# Nanobody design against an Erysipelotrichaceae single-stranded DNA-binding protein

The nanobody covered a patch of β-strands and adjoining loops on its target, a single-stranded DNA-binding protein from Erysipelotrichaceae. This surface mixed leucines and exposed backbone with serines, acidic side chains and arginines. All structures and binding outcomes here were computed predictions, and none was measured experimentally.

Target sequence: MNQFCLVGKIASLPDLAVSKSGWKSCNVLLEVERPFTNSKGIYESDLINLEVWRGAAETLCAAARLGSWITARGRIQASRPHEREGTSNPCYTLVAEKIEYIH

Starting nanobody: QVQLQESGGGLVQPGGSLRLSCAASGSTSNIFAMGWYRQTPGNQRELVATIMPGGKTDYADSLKGRFTISRENAENTVYLQMNSLKPEDTAIYYCKYWRYYFSFPTLSYWGQGTQVTVSS

Co-folded model of the target and the binder:
């Protein structure tokens, strides 16, 4: 099984792009609060990139507003390591397959 | 540890302008992104504006183009230029930033907040 589920706020608006294969896609940064506090009693959050394809990408680009809540479900894929890090550390992409918009 | 200090808040008349600043100090070499939030009594903090690597900026629709976020590249300081202020903009304004942790933007920190009051 390879699945993720996230609930968070849009922290950066996506832009629609066309892949080398001609498929439409976008990337969106989602602010996801950690369900626990740090040593100072403050809830921290993560910025998590979601890759979105095809019709879901078009819908997200049209509907996304800064600070809007969404749910995302999808799969985690391995991607090529980033050369500027100087290592072969694995990189991961979260590919959203289903997005729901929360009012 | 990183410390954030907001400044530039105060009392201003409707239609006026303020420039908020947020300076980061401490272990700041790996700051990825910064944002501004605001909060009124009894409400959750509202995300107002973000600035990402490369200078990409995004704003909440409620601002209607009146605010501008900016960042000094050589400094760990972010600004919020607030124009055409309205009483509805009265709030505590917080900055927040995210930094890389093991090459991922995973840690965030809040500032202490600065009060903005817009009244005649």
């Amino acid at each position: 099984m390879n699945q993720f589920c996230l609930v968070g706020k849009i922290a950066s608006l996506p832009d629609l792009a066309v892949s080398k294969s001609g498929w439409k896609s976008c990337n969106v940064l989602l602010e996801v609060e950690r369900p626990f506090t740090n040593s100072k009693g403050i809830y921290e959050s993560d910025l998590i990139n979601l890759e979105v394809w095809r019709g879901a990408a078009e819908t997200l680009c049209a509907a996304a507003r800064l600070g809007s809540w969404i749910t995302a479900r999808g799969r985690i894929q391995a991607s090529r390591p980033h050369e500027r890090e100087g290592t072969s550390n694995p990189c991961y992409t979260l590919v959203a397959e289903k997005i729901e918009y929360i009012h | 540890q990183v410390q954030l200090q907001e400044s530039g808040g105060g009392l201003v008349q409707p239609g006026g302008s303020l420039r908020l600043s947020c300076a980061a100090s401490g272990s700041t070499s790996n700051i990825f992104a910064m944002g501004w939030y605001r909060q009124t009594p009894g409400n959750q903090r509202e995300l107002v504006a973000t600035i990402m690597p490369g200078g990409k900026t995004d704003y909440a629709d409620s601002l209607k183009g009146r605010f501008t976020i900016s960042r000094e590249n050589a400094e760990n300081t972010v600004y919020l230029q607030m124009n055409s202020l309205k009483p509805e903009d009265t709030a505590i304004y917080y900055c927040k930033y995210w930094r890389y942790y093991f090459s991922f933007p995973t840690l965030s920190y809040w500032g202490q907040g600065t009060q903005v009051t817009v009244s005649s």

Residues are numbered sequentially along each chain, not by an antibody scheme. Target residues are labelled as such, and all others are the binder's. Each step modified the incumbent, the best design up to that point, and was compared with it.

Step 1. K96Y+T106I+S108N altered CDR3. K96 had formed a salt bridge with target E31 and a hydrogen bond with target S45, while T106 and S108 had hydrogen-bonded to target R34 and S45, respectively. Predicted affinity decreased, and the starting design stayed. Y96 found no stable partner, and I106 and N108 only grazed the target. Losing the charge pair and hydrogen bonds probably outweighed small gains nearby.

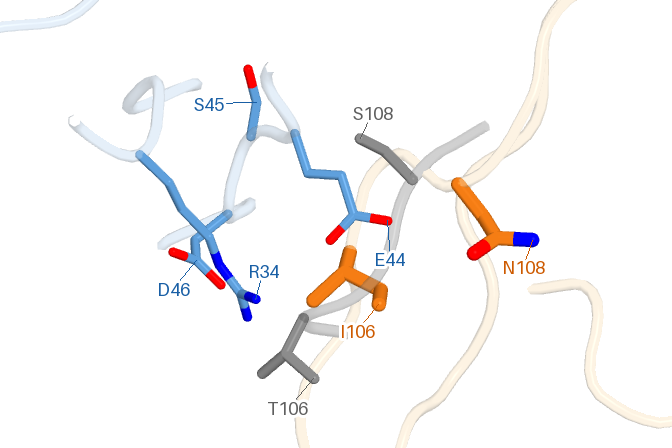
T106I+S108N beside target R34, E44, S45 and D46, with old side chains gray, new ones orange and target residues blue. The close-ups each come from a single predicted structure, whose polar contacts are dashed; the text goes by what most predictions agree on, which may be fewer bonds.

Step 2. In F32M+D58R+F104Y+L107G, F32 had rested against target L29 and L47, and D58 had hydrogen-bonded to target S12 and L13. F104 and L107 had made little or no contact. Predicted affinity decreased sharply, and the variant was dropped. No reliable pose emerged, so crowding by the long R58 was only one possible cause.

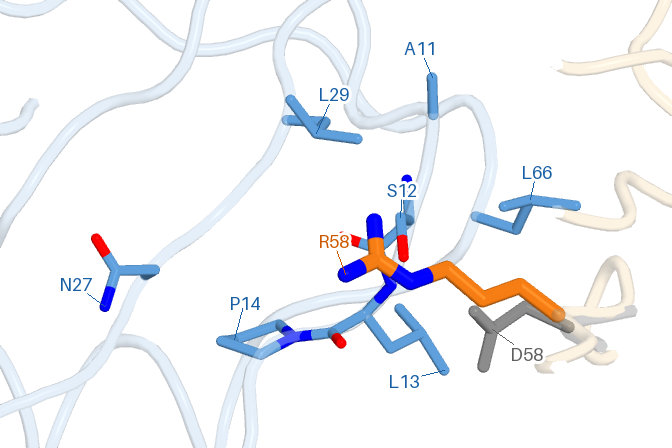
D58R overlaid on the earlier pose, near target S12, L13 and L66.

Step 3. Y59F+K96N+T106E replaced a tyrosine that grazed target L66, the lysine paired with target E31, and the threonine whose backbone bonded to target R34. A large decrease in predicted affinity ruled it out. The binder could not be placed with confidence. Removing a positive charge and adding a negative one may have suited target E31 and D46 poorly.

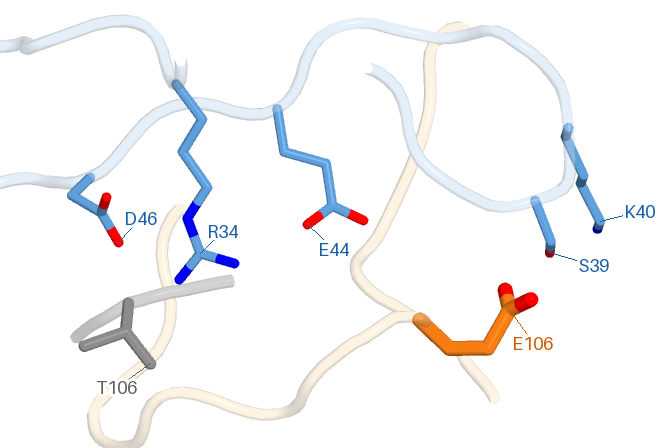
T106E overlaid on the earlier pose, near target R34, E44 and D46.

Step 4. T50S+F104Y+L107G changed T50, which had hydrogen-bonded to the backbone of target A11, and two largely unengaged CDR3 residues. Predicted affinity decreased steeply, leaving the incumbent in place. There was no dependable pose. Step 2 shared F104Y+L107G, and glycine might have loosened the loop, but neither substitution was isolated.

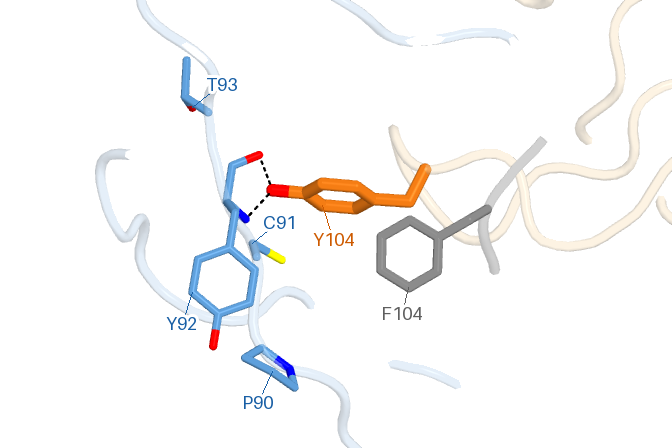
F104Y near target P90, C91, Y92 and T93.

Step 5. Before D58S+S103P+T106S, D58 had bonded to target S12 and L13, T106 had bonded to target R34, and S103 had lacked a partner. Predicted affinity increased, and this became the incumbent. S58 kept the bond to the target L13 backbone and also met target L66, while S106 hydrogen-bonded to target R34 and D46. K56 gained a salt bridge with target D15, and F102 and F104 settled against target P90 and I48. The small serines may have allowed a closer fit.

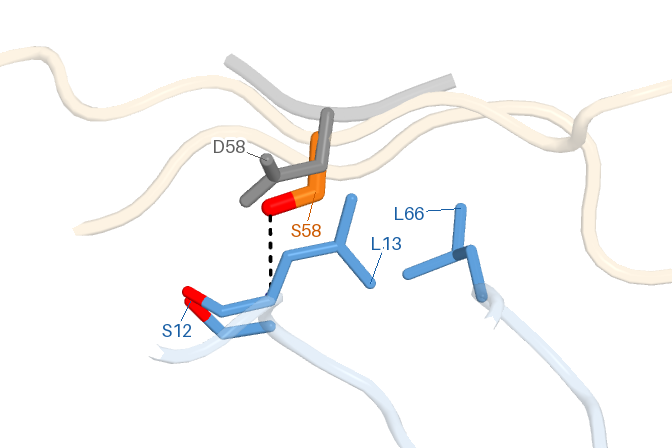
D58S with target S12, L13 and L66.

Step 6. Y101L+F102R+F104I+L107V removed three aromatic rings. F102 had lain against target N89 and P90, and F104 against target I48, while the others touched only lightly. Predicted affinity was essentially unchanged, so the incumbent stayed. That packing faded, as did contact between P105 and target L47, suggesting that these interactions were dispensable.

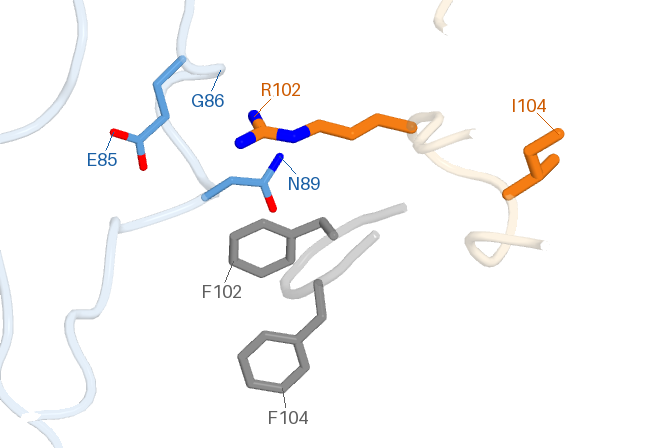
F102R+F104I near target E85, G86 and N89, with the old binder overlaid on the new pose.

Step 7. M52L+K56N+W98R+F102L spanned CDR2 and CDR3. M52 had covered target A11, S12 and L29, and K56 had engaged target L13 and D15. W98 had contacted target E31, S45 and L47, and F102 target N89 and P90. The variant was discarded after a large decrease in predicted affinity. Its pose was unresolved, though losing the lysine's charge or the tryptophan's ring was a plausible cause.

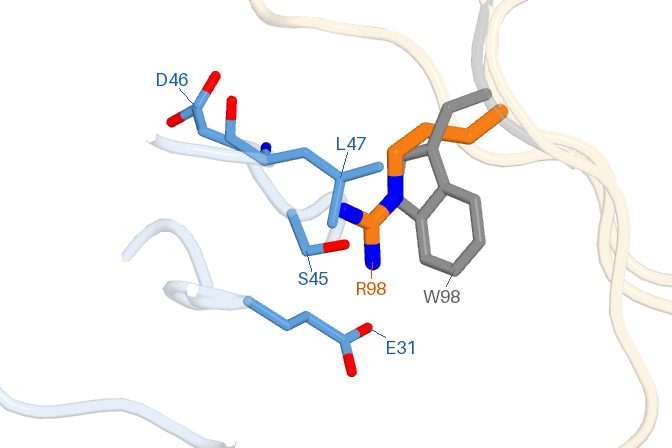
W98R overlaid on the earlier pose, near target E31, S45, D46 and L47.

Step 8. F32Y+T50N+K56H+S106D changed the ring against target L29 and L47, the CDR2 partners of target A11, L13 and D15, and the serine bonded to target R34 and D46. Predicted affinity decreased greatly, and nothing was kept. With no trustworthy pose, repulsion between D106 and target D46 remained a guess.

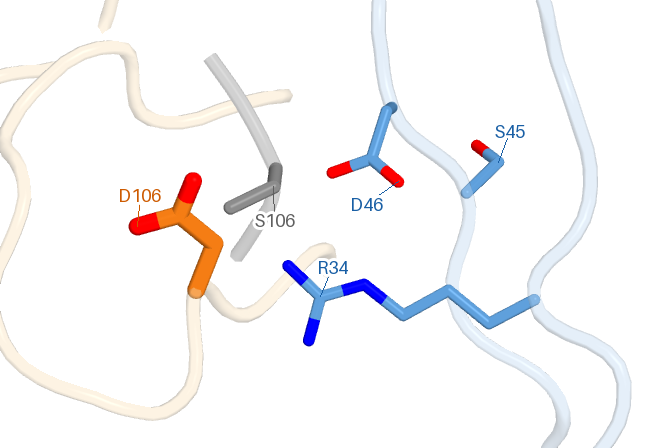
S106D overlaid on the earlier pose, near target R34, S45 and D46.

Step 9. In T50E+Y59F+S106L+S108G, T50 had bonded to target A11 and S106 to target R34 and D46, whereas Y59 and S108 had only brushed the surface. The incumbent stood, as predicted affinity decreased sharply. No convincing complex was modelled. Larger side chains at 50 and 106 may not have fitted where short hydroxyl-bearing ones had.

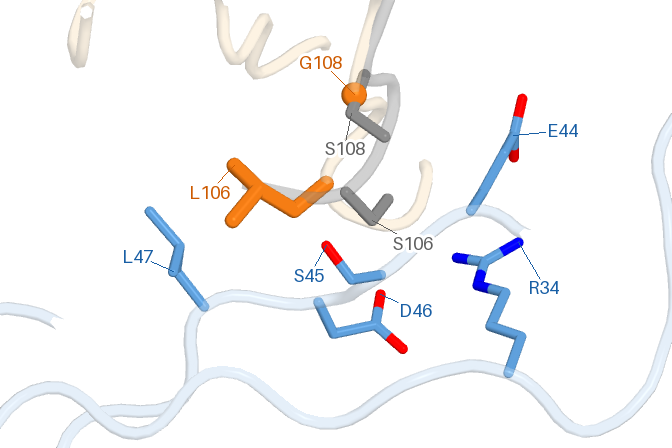
S106L+S108G overlaid on the earlier pose, near target R34 and E44 through L47.

Step 10. Before F32I+M52L+S108N, F32 had covered target L29 and L47, M52 had covered target A11, S12 and L29, and S108 had grazed target E44 and S45. An increase in predicted affinity made this the incumbent. N108 hydrogen-bonded to target E44 and to both the backbone and side chain of target S45. I32 retained only target L47, L52 only target S12, and some packing elsewhere lapsed. The new polar contacts were therefore the likeliest explanation, although S108N was not tested alone.

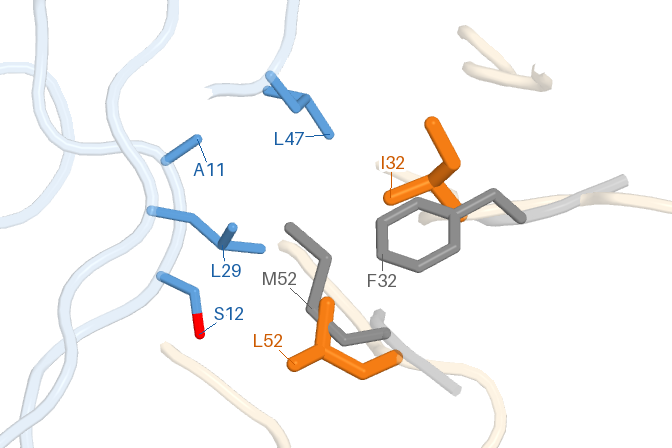
M52L+F32I with target A11, S12, L29 and L47.

Step 11. M34V+F104L+P105R replaced two residues without stable contacts and a proline resting on target R34. Predicted affinity held about level, and the variant was not adopted. None of the new residues engaged the target steadily, but the S106 backbone bonded to target R34, perhaps offsetting the lost proline contact.

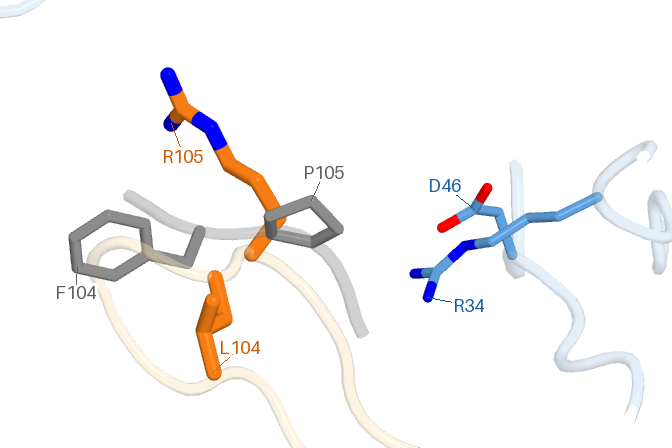
P105R+F104L near target R34 and D46.

Step 12. In A33V+K56R+N108Q, A33 had brushed target L47, K56 had engaged target L13 and D15, and N108 had bonded to target E44 and S45. Predicted affinity decreased steeply, and the incumbent remained. The pose was uncertain. Each substitution preserved chemical character but added bulk, suggesting that size mattered at one or more of these sites.

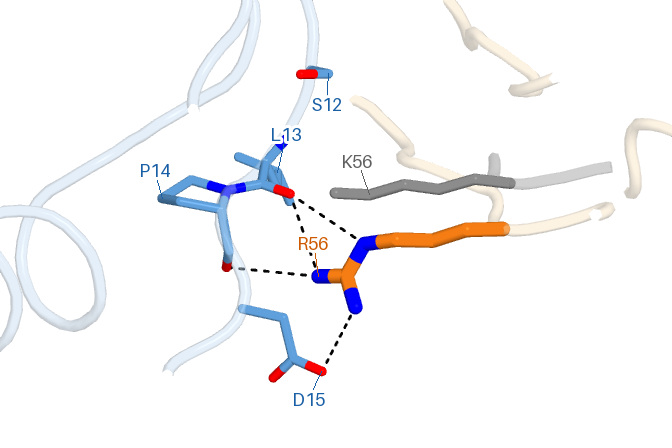
K56R near target S12, L13, P14 and D15.

Step 13. W98Y+Y100K+F102G exchanged the tryptophan contacting target E31, S45 and L47, along with two unengaged aromatics. No clear change in predicted affinity followed, so the incumbent was retained. Y98 preserved the packing and hydrogen-bonded to target E31, possibly compensating for bonds lost to target S45 and D46.

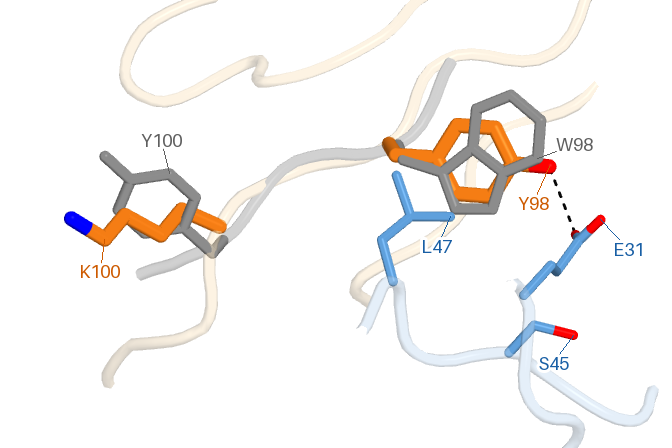
W98Y+Y100K with target E31, S45 and L47.

Step 14. R99K+Y100R+F104L+P105R changed four CDR3 residues, of which only P105 had a steady contact, with target R34. Predicted affinity increased, and all four were carried forward. L104 met target L94, P103 met target Y92, and the S106 backbone bonded to target R34 and D46, replacing its side-chain bond to the latter. R105 lay near the like charge of target R34. Since F104L+P105R had brought no gain in step 11, K99 and R100 may have helped reshape the loop, though neither had a stable target contact.

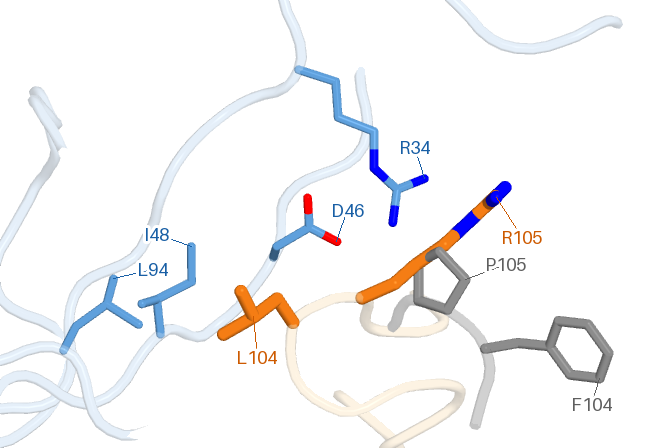
P105R+F104L with target R34, D46, I48 and L94.

Step 15. Before S58G+S106T+N108D, S58 had contacted target S12, L13 and L66, while S106 and N108 had engaged target R34 and E44 through L47. A large decrease in predicted affinity eliminated the variant. G58 made only faint contact, T106 kept some backbone bonds, and W98 lost its hold on target E31 and S45. D108 sat close to target E44, so repulsion probably compounded the losses.

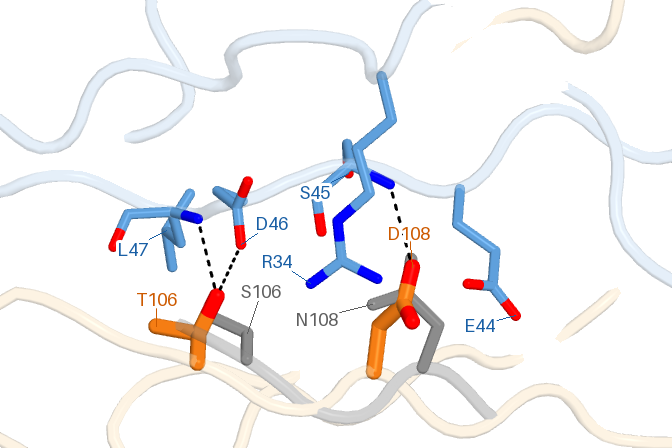
S106T+N108D with target R34 and E44 through L47.

Step 16. W98Y+F102G+N108S replaced the tryptophan over target E31, S45 and L47, the unengaged F102, and the asparagine contacting target E44 and S45. Predicted affinity decreased, and the variant was set aside. Y98 again packed and bonded to target E31, but S108 had no lasting partner and K96 lost its bond to target S45. Because W98Y+F102G had been tolerated in step 13, albeit in a different background, N108S was the leading suspect.

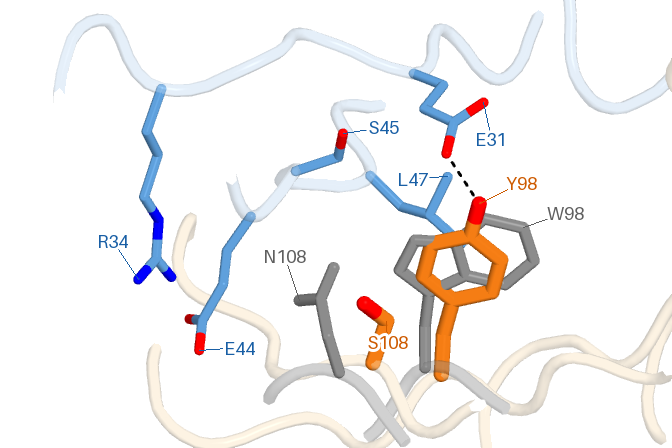
W98Y+N108S with target E31, R34, E44, S45 and L47.

Step 17. In T50I+K96E+P103W, T50 had bonded to the target A11 backbone, K96 had engaged target E31 and S45, and P103 had rested on target Y92. Predicted affinity decreased greatly, and the incumbent stayed. W103 still met target Y92, but I50 touched target A11 without a hydrogen bond, and E96 faced the like charge of target E31. Charge reversal and the missing hydroxyl were the likely causes.

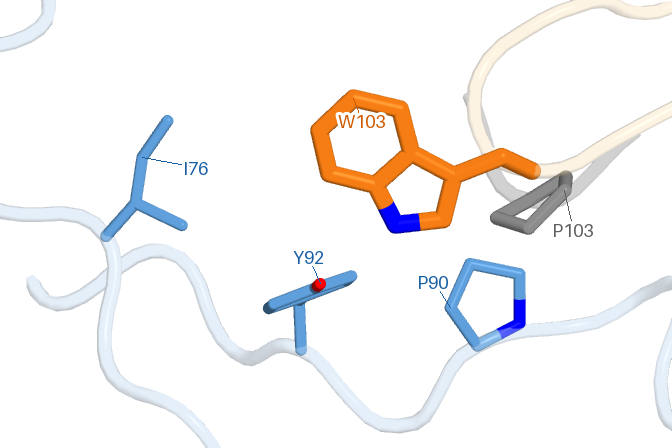
P103W with target I76, P90 and Y92.

Step 18. K56N+S58R+W98Y+S106V changed the CDR2 partners of target S12, L13, D15 and L66, and the CDR3 partners of target E31, R34 and S45 through L47. The decrease in predicted affinity was large, and none was kept. No pose was reliable. Earlier tolerance of Y98 pointed toward the other substitutions, which removed a charge, added bulk and removed a hydroxyl.

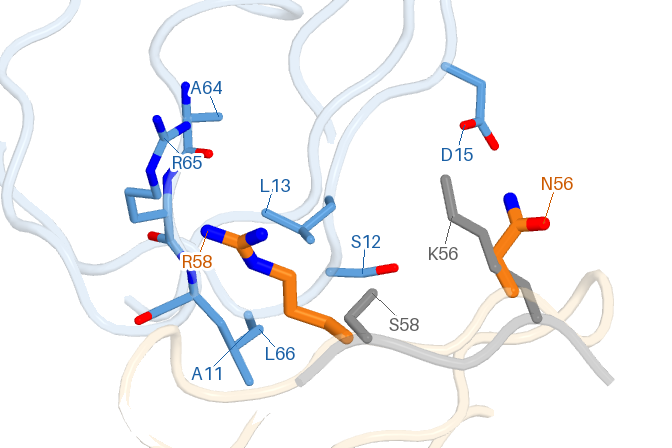
S58R+K56N overlaid on the earlier pose, near target S12, L13, D15 and L66.

Step 19. Before I32F+K56I+W98S+R105Y, I32 had touched target L47, K56 target L13 and D15, and W98 target E31, S45 and L47. R105 had lain near target R34. Predicted affinity decreased sharply, leaving the incumbent unchanged. The complex could not be modelled confidently. F32 had been accommodated before, so losing the K56 salt bridge or the W98 ring seemed a likelier cause.

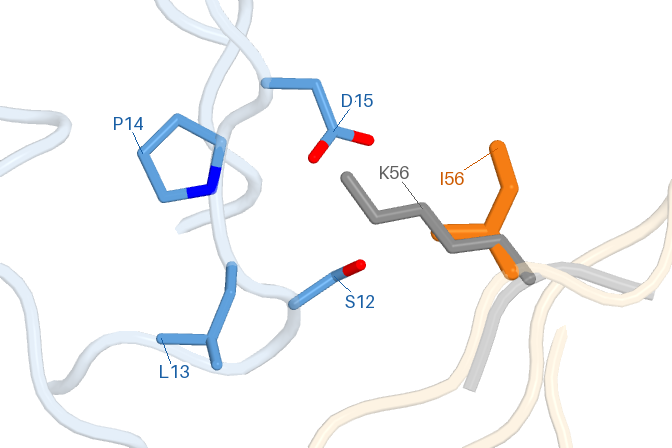
K56I overlaid on the earlier pose, near target S12, L13, P14 and D15.

The best design came from step 14 and combined the substitutions of steps 5, 10 and 14. Its interface was modelled confidently, and its predicted affinity was far above that of the starting nanobody.

Final nanobody: QVQLQESGGGLVQPGGSLRLSCAASGSTSNIIAMGWYRQTPGNQRELVATILPGGKTSYADSLKGRFTISRENAENTVYLQMNSLKPEDTAIYYCKYWKRYFPLRSLNYWGQGTQVTVSS

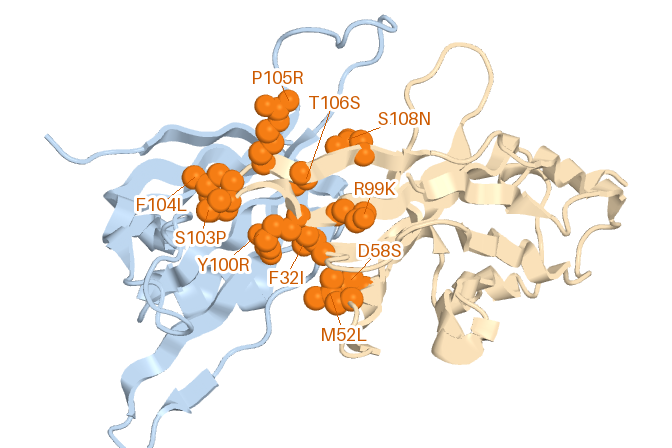
The final complex, with the target pale blue, the binder pale orange and side chains that differ from the start as orange spheres.

Substitutions always came in groups, so preferences at single positions remained inferences. The predictions favored lysines opposite target acids, K56 at target D15 and K96 at target E31. They also favored compact polar residues along exposed backbone: T50 at target A11, S58 at target L13, and S106 and N108 along target E44 through L47. Position 98 suited an aromatic ring over target E31 and L47, either tryptophan or tyrosine. Nonpolar I32, L52, P103 and L104 supplied the surrounding packing. Framework residues Y37, L47 and D61, never varied, met target E31, L66 and R65, respectively.

Positions 100 to 102 appeared permissive. The predictions disfavored variants that replaced T50, K56 or K96, put acids at 96, 106 or 108 near the target's own acids, brought bulky side chains to 58 or 106, placed glycine at 107, or removed the ring at 98.